# Single-residue replacements in a nanobody designed against an antibiotic biosynthesis monooxygenase

The target is an antibiotic biosynthesis monooxygenase from a Gemmatimonadota bacterium.

Target sequence: MRSRPLHSEGSSSSRRRCLAITRINQFQAKPGEAAALREFLRSVIGLIRDAPGCRSCELLSQHDDPTRLAIIEVWDSIDAHQAAASGIPPTLLKRAQTLFAGPAQGAYYDPVSEEATHD

Starting nanobody (VHH) sequence, numbered sequentially rather than by an antibody scheme: QLQLVESGGGLVQPGGSLRLSCAASGFTFDHHDMAWVRQPHGKGLEYIAQIMPGGPFIYYSDSVKGRFTISRDNAKNTLYLQMNSLKPEDTAMYYCAKSSRNKEDGIDYKGQGTQVTVSS

Backbone model:
């Protein structure tokens, strides 16, 4: 009972200071609207890429189906993502509604640490 | 435990309006996409609106676009559906839903629903 090893809090604390959050959104365009949706999402990315807390933002097109697109975004925090997203003009977003075949799908992802990447 | 409790349904005349509310608990509301789905009597579910937790994207089905407005208050863990220019074909049970990309119908969990009846 007398041996007390070093606290593990140091390693936990150092991980939390540097960790980012990833947002992945997936979209599907109506038939014939793939190019329009891609250009719309490109303009959205142009707006958010400079927002506080955005570390990266990448638009992807599914290899075999150009009507399916994805955005992978890396942020300092969920709050940073939501602040930036709330700043996109509502009129711009309303135009997008004519392009979607169905609801966009999205979620937040934490990194799955391999330990060595940030110590 | 996860709960979604809908309210605000009722009987309304054609052309009228209703506002539905959904109180959410048991999960981190502001991290999840939320949706409204409806089921007319004897028919399948229709996915009518979705809102992401902080934006930027909102989805509406063509059947409700321009008449219904989805919104959320993340501080109150509440989802809303403002329904204007109601038609008899909007008569259905309306469910608040937590969206899921891992489910074939896009729904992780839905509440017990609130009935909306549009009748002259």
């Amino acid at each position: 009972m007398r041996s007390r090893p070093l606290h593990s809090e140091g390693s936990s604390s150092s991980r939390r200071r540097c960790l980012a959050i990833t947002r992945i959104n997936q979209f599907q365009a109506k038939p014939g609207e793939a190019a329009a949706l891609r250009e719309f999402l490109r303009s959205v990315i142009g707006l958010i890429r400079d927002a506080p807390g955005c570390r990266s933002c990448e638009l992807l097109s599914q290899h075999d189906d150009p009507t399916r697109l994805a955005i992978i975004e890396v942020w300092d925090s969920i709050d940073a993502h939501q602040a930036a997203a709330s700043g996109i003009p509502p009129t711009l977003l309303k135009r997008a509604q004519t392009l979607f075949a169905g609801p966009a799908q999205g979620a937040y992802y934490d990194p799955v640490s391999e330990e060595a990447t940030h110590d | 435990q996860l709960q979604l409790v809908e309210s605000g349904g009722g009987l309304v005349q054609p052309g009228g309006s209703l506002r539905l509310s959904c109180a959410a608990s048991g999960f981190t509301f502001d991290h999840h996409d939320m949706a409204w789905v409806r089921q007319p009597h004897g028919k399948g579910l229709e996915y009518i609106a979705q809102i992401m937790p902080g934006g930027p994207f909102i989805y509406y089905s063509d059947s409700v676009k321009g008449r219904f407005t989805i919104s959320r208050d993340n501080a109150k863990n509440t989802l809303y559906l403002q329904m204007n220019s109601l038609k008899p074909e909007d008569t259905a049970m309306y469910y608040c839903a937590k969206s899921s990309r891992n489910k074939e119908d896009g729904i992780d969990y839905k509440g017990q629903g609130t009935q909306v009846t549009v009748s002259s």

All structures are computed models, and all binding effects are predicted from them rather than measured.

## 1. Variant Y59I

The binder replacement Y59I is predicted to impair binding severely relative to the parent sequence, meaning the best design so far, here the starting one. Y59 lies against G102 and P103 in a target loop, whereas the isoleucine variant cannot be placed on the target with confidence. A flat aromatic ring probably covers glycine and proline better than a branched aliphatic side chain does. Y59 is retained.

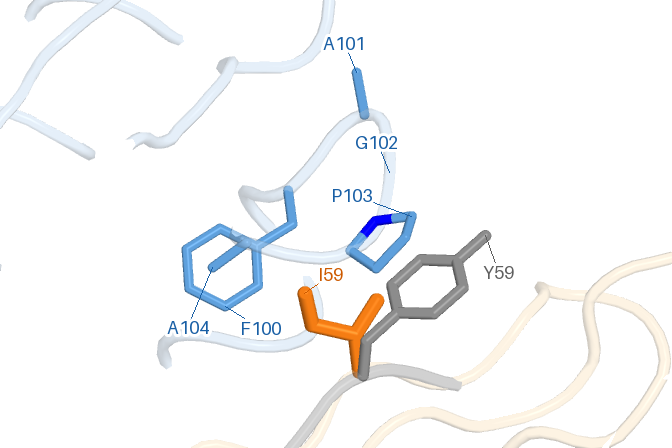
Y59I, overlaid on the parent's pose beside target F100 to A104, with the old side chain in gray, the new one in orange and target residues in blue. Only one of the repeated predictions is pictured each time, with dashes for its possible hydrogen bonds; some don't hold up in repeat predictions, and the text doesn't count them.

## 2. Variant R101Y

With R101Y, predicted binding is essentially unchanged. Binder R101 rests on target Q105, hydrogen bonds to it through the backbone, and makes another hydrogen bond to target Y109. Tyrosine keeps only the packing on Q105, which suggests that these hydrogen bonds add little or that the ring compensates for them. The parent sequence keeps R101.

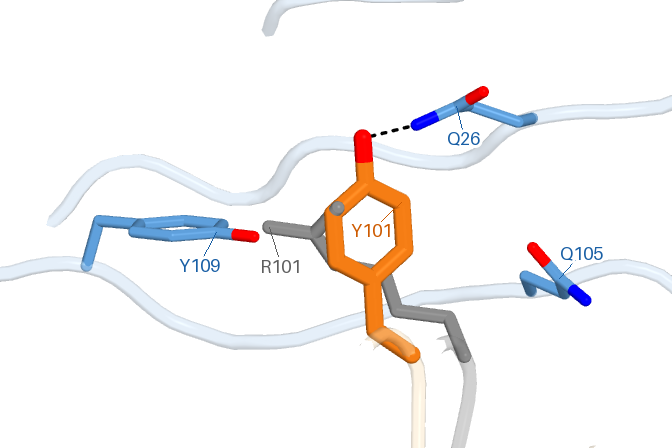
R101Y with target residues Q26, Q105 and Y109.

## 3. Variant D33N

D33N scores below the parent sequence. Binder D33 forms a salt bridge with R23 and a hydrogen bond to the backbone of G106, both in target strands, and the variant yields no reliable binding geometry. Asparagine is nearly the same size as aspartate but neutral, so the missing charge opposite R23 is the likely cause. The replacement is discarded.

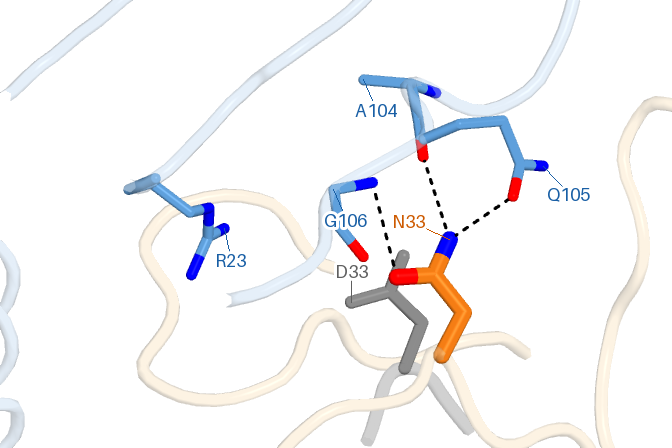
D33N with target residues R23, A104, Q105 and G106.

## 4. Variant Y59D

The Y59D variant is predicted to bind far more weakly and is set aside. It removes the ring that covers target G102 and P103, and its position on the target is uncertain. Aspartate offers little nonpolar surface, and burying its charge against this uncharged loop would probably be costly.

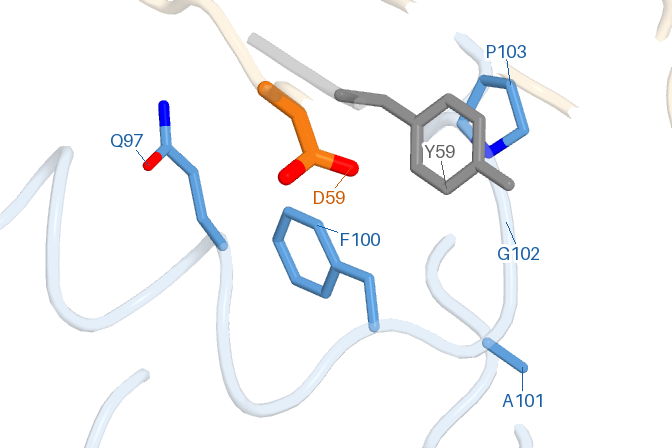
Y59D beside target Q97 and F100 to P103.

## 5. Variant D33Q

For D33Q, predicted binding is greatly reduced, and the modelled complex is too uncertain to assign new contacts. Like asparagine, glutamine cannot form the salt bridge with target R23, and it is also one methylene longer. The larger penalty suggests that length matters here alongside charge. D33 stays.

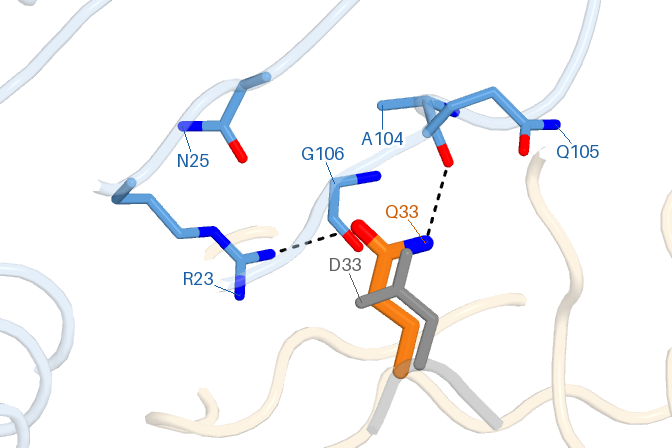
D33Q with target R23, N25 and A104 to G106.

## 6. Variant M52Q

M52Q is predicted to improve binding substantially. Binder M52 packs against target N25 and A104, whereas glutamine forms a hydrogen bond with N25, a strand residue. The two side chains have similar reach, so the gain plausibly comes from giving a polar patch of the target an amide partner in place of a largely nonpolar one. This variant becomes the parent sequence.

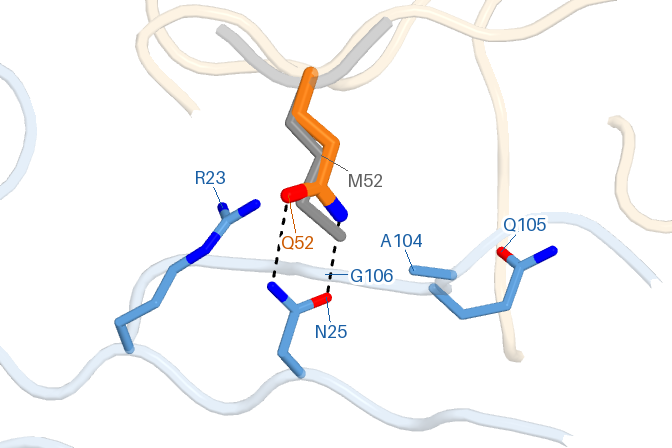
M52Q among target residues R23, N25 and A104 to G106.

## 7. Variant D30S

D30S scores level with the parent sequence. Binder position 30 makes a backbone hydrogen bond to Q82, in a target helix, with either aspartate or serine present. A contact made through the main chain would be expected to tolerate such a change of side chain. The replacement is not carried forward.

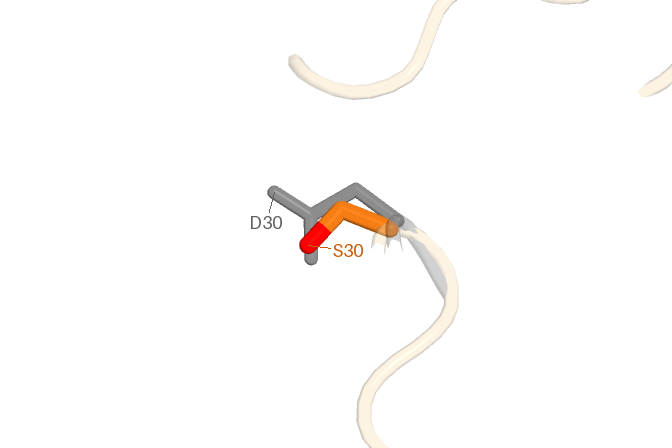
D30S, with no target residue near enough to be drawn.

## 8. Variant P56A

The P56A variant is predicted to bind more tightly. Binder P56 sits against target A85, I88 and L93, which the smaller alanine only grazes. Elsewhere, binder P53 gains packing on target Q82, while binder F57 loses its contact with target L93. These contacts do not clearly explain the gain, although removing proline's backbone constraint may let the loop settle more favorably. P56A joins M52Q in the parent sequence.

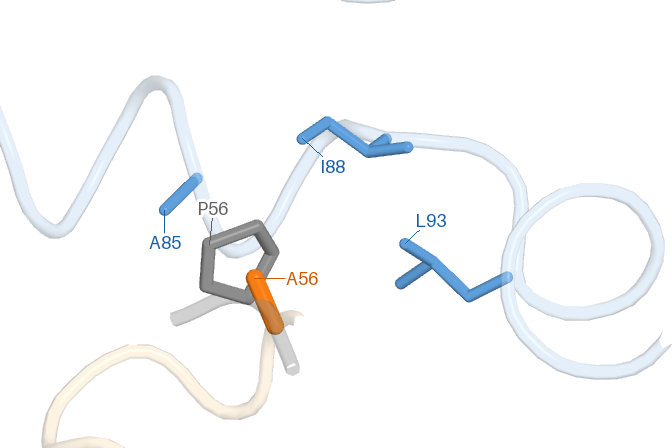
P56A with target residues A85, I88 and L93.

## 9. Variant D33L

D33L scores far below the parent sequence and is rejected. The aspartate that pairs with target R23 is gone, and no dependable model of the complex emerges. Leucine branches at the same point as aspartate, but its side chain offers neither charge nor hydrogen bonds, which probably makes it a poor neighbor for arginine.

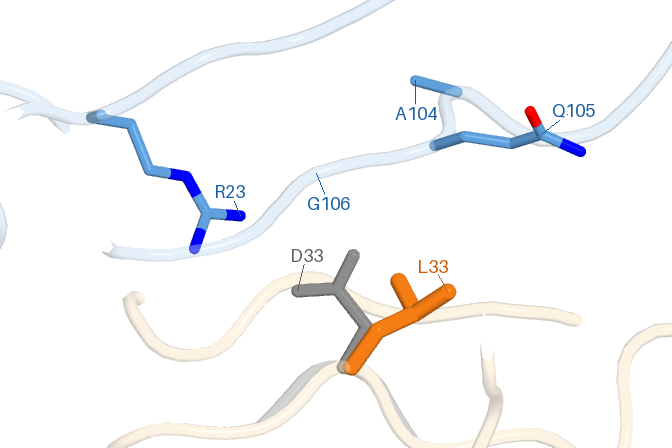
D33L, overlaid on the parent's pose, with target R23 and A104 to G106.

## 10. Variant Q52V

With Q52V, predicted binding is sharply reduced. In the current parent sequence, binder Q52 hydrogen bonds to both R23 and N25 of the target, while valine makes only marginal contact with R23. Binder I58 gains packing on target Q97, and binder P53 loses its packing on target Q82. Valine appears too short and too nonpolar to serve this patch, so Q52 is kept.

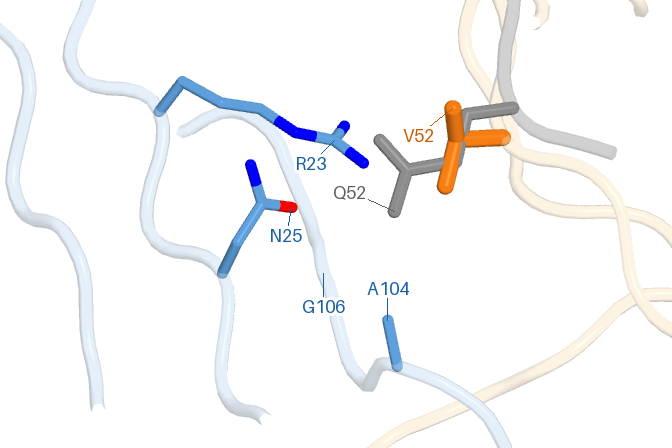
Q52V with target residues R23, N25, A104 and G106.

## 11. Variant Y59Q

Y59Q is predicted to impair binding strongly, and the variant has no well-defined placement on the target. Aliphatic, acidic and neutral polar replacements thus all carry large penalties at this position. Their shared lack of a ring supports the inference that target G102 and P103 favor a broad, flat partner. Y59 remains.

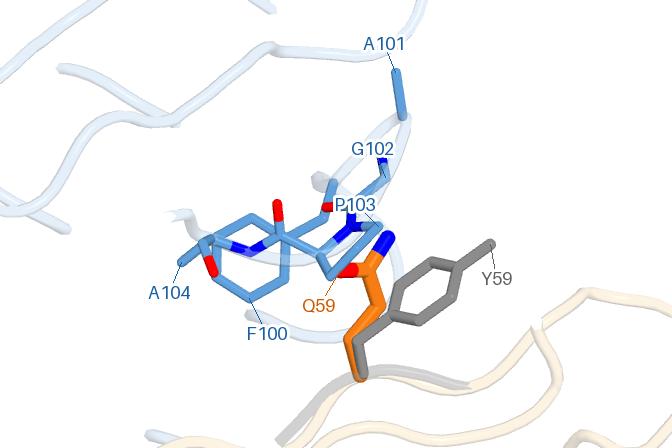
Y59Q, superimposed on the parent's pose, beside target F100 to A104.

## 12. Variant F57H

The F57H variant is predicted to bind much more weakly. Binder F57 contacts N25 and F27 in a target strand and F40, L41 and V44 in a helix, a mostly hydrophobic pocket. The histidine variant cannot be modelled there with confidence. Its ring is smaller and more polar, so it would probably fill the pocket less well and cost more to remove from water. F57 is retained.

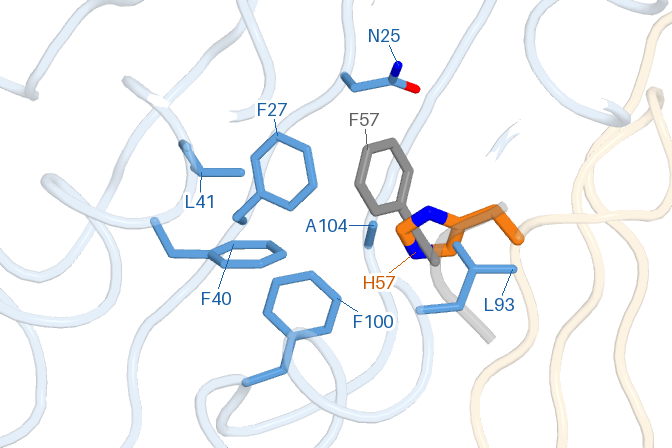
F57H with target residues including F27, F40, L41, L93 and F100.

## 13. Variant P53V

For P53V, predicted binding is improved. Binder P53 touches only Q82 of the target, whereas valine packs against both H81 and Q82 in the same helix. Binder H31 also gains a hydrogen bond to target D79, binder Q52 gains one to the backbone of target A104, and binder I58 meets target Q97. The backbone bond from binder D30 to target Q82 is lost. The benefit may reflect both wider coverage of the helix and a small adjustment of the surrounding interface. P53V is carried into the parent sequence.

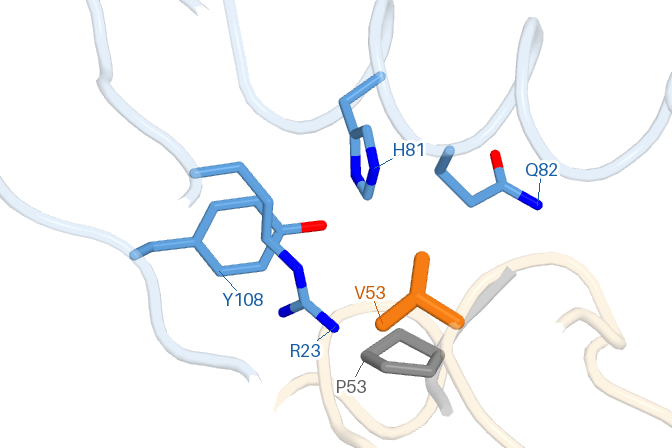
P53V with target residues R23, H81, Q82 and Y108.

## 14. Variant Q52G

Q52G scores below the parent sequence and is not adopted. Binder Q52 now hydrogen bonds to target R23, N25 and the A104 backbone, while glycine makes no persistent contact. Losing those bonds is the likely cost. The penalty is milder than for valine, hinting that a gap is tolerated better here than a mismatched side chain, although the two variants have different parents.

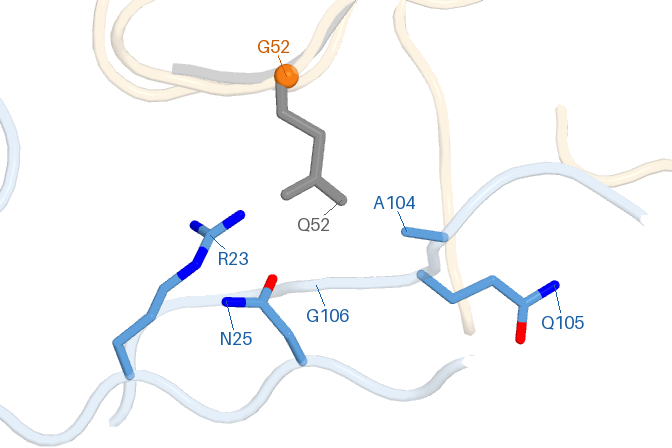
Q52G beside target R23, N25 and A104 to G106.

## 15. Variant Q52Y

Q52Y is predicted to impair binding severely. Tyrosine packs against target R23, N25 and H81 and keeps a hydrogen bond to N25, but lacks glutamine's bonds to R23 and the A104 backbone. Binder D30 regains its backbone bond to target Q82 and binder A56 meets target A85, while binder H31 loses its bond to target D79 and binder V53 its packing on Q82. The bulky ring seems to shift the interface, and its added packing apparently does not make up for the lost polar contacts. Q52 stays.

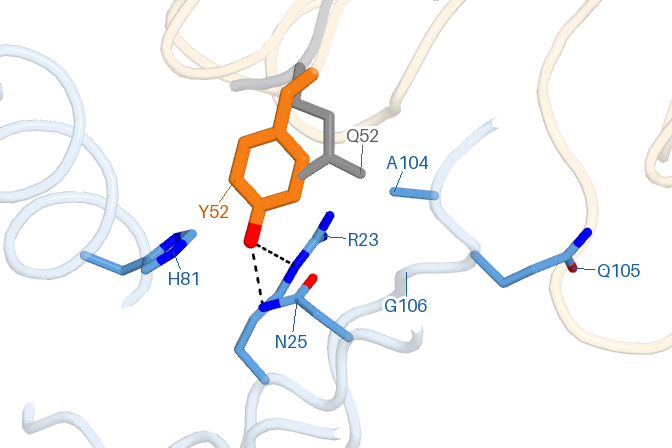
Q52Y with target R23, N25, H81 and A104 to G106.

## 16. Variant I58Y

I58Y leaves predicted binding about the same. Binder I58 rests on target Q97, whereas tyrosine only brushes target L93, Q97 and F100. Binder D30 recovers its backbone bond to target Q82, and a main-chain hydrogen bond forms between binder G54 and target S86, but binder H31 loses its bond to target D79. These changes may offset one another, or position 58 may simply contribute little. The parent sequence keeps I58.

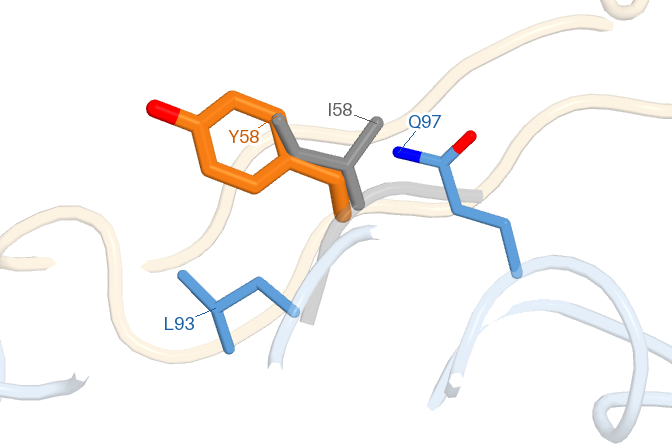
I58Y with target residues L93 and Q97.

## 17. Variant D33E

The D33E variant is predicted to bind more weakly, even though glutamate preserves the salt bridge with target R23. Binder H31 loses its hydrogen bond to target D79, and binder V53 and I58 lose their packing on target Q82 and Q97, respectively. In exchange, binder D30 bonds through the backbone to Q82 and binder A56 meets target A85. Accommodating the extra methylene probably displaces neighboring contacts, consistent with glutamine faring worse than asparagine here. D33 is retained.

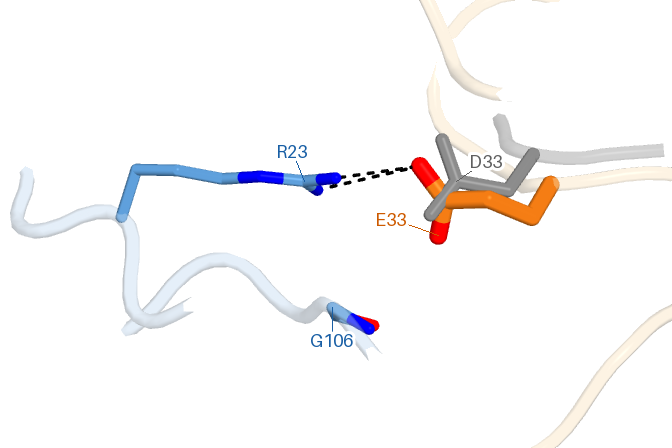
D33E with target residues R23 and G106.

## Final design and predicted preferences of the target

The best design carries M52Q, P53V and P56A, and it is predicted to bind far more tightly than the starting nanobody, with a confidently modelled interface.

Final sequence: QLQLVESGGGLVQPGGSLRLSCAASGFTFDHHDMAWVRQPHGKGLEYIAQIQVGGAFIYYSDSVKGRFTISRDNAKNTLYLQMNSLKPEDTAMYYCAKSSRNKEDGIDYKGQGTQVTVSS

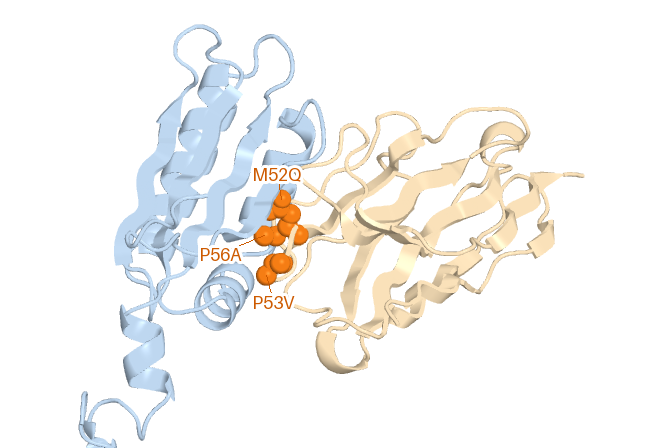
The whole final complex, with the target in pale blue, the binder in pale orange and the side chains that differ from the start as orange spheres.

The predictions favor two aromatic anchors on the binder. F57 occupies the hydrophobic pocket formed by target F27, F40, L41, V44, L93 and F100, and Y59 covers target G102 and P103. Histidine at 57 is strongly disfavored, as is every nonaromatic residue tried at 59.

Opposite target R23 and N25, the predictions favor polar side chains of a particular length: a short, negatively charged aspartate at binder position 33, and at 52 a glutamine whose amide can both donate and accept hydrogen bonds. Neutral or longer residues are best avoided at 33, and nonpolar residues, bulky rings and glycine at 52.

Around these anchors, the models prefer valine at binder position 53, against target H81 and Q82, and alanine at 56, in both cases over proline. Binder positions 30, 58 and 101 each tolerate the one replacement tried, so predicted binding appears to rest more on the aromatic pair at 57 and 59 and the polar pair at 33 and 52.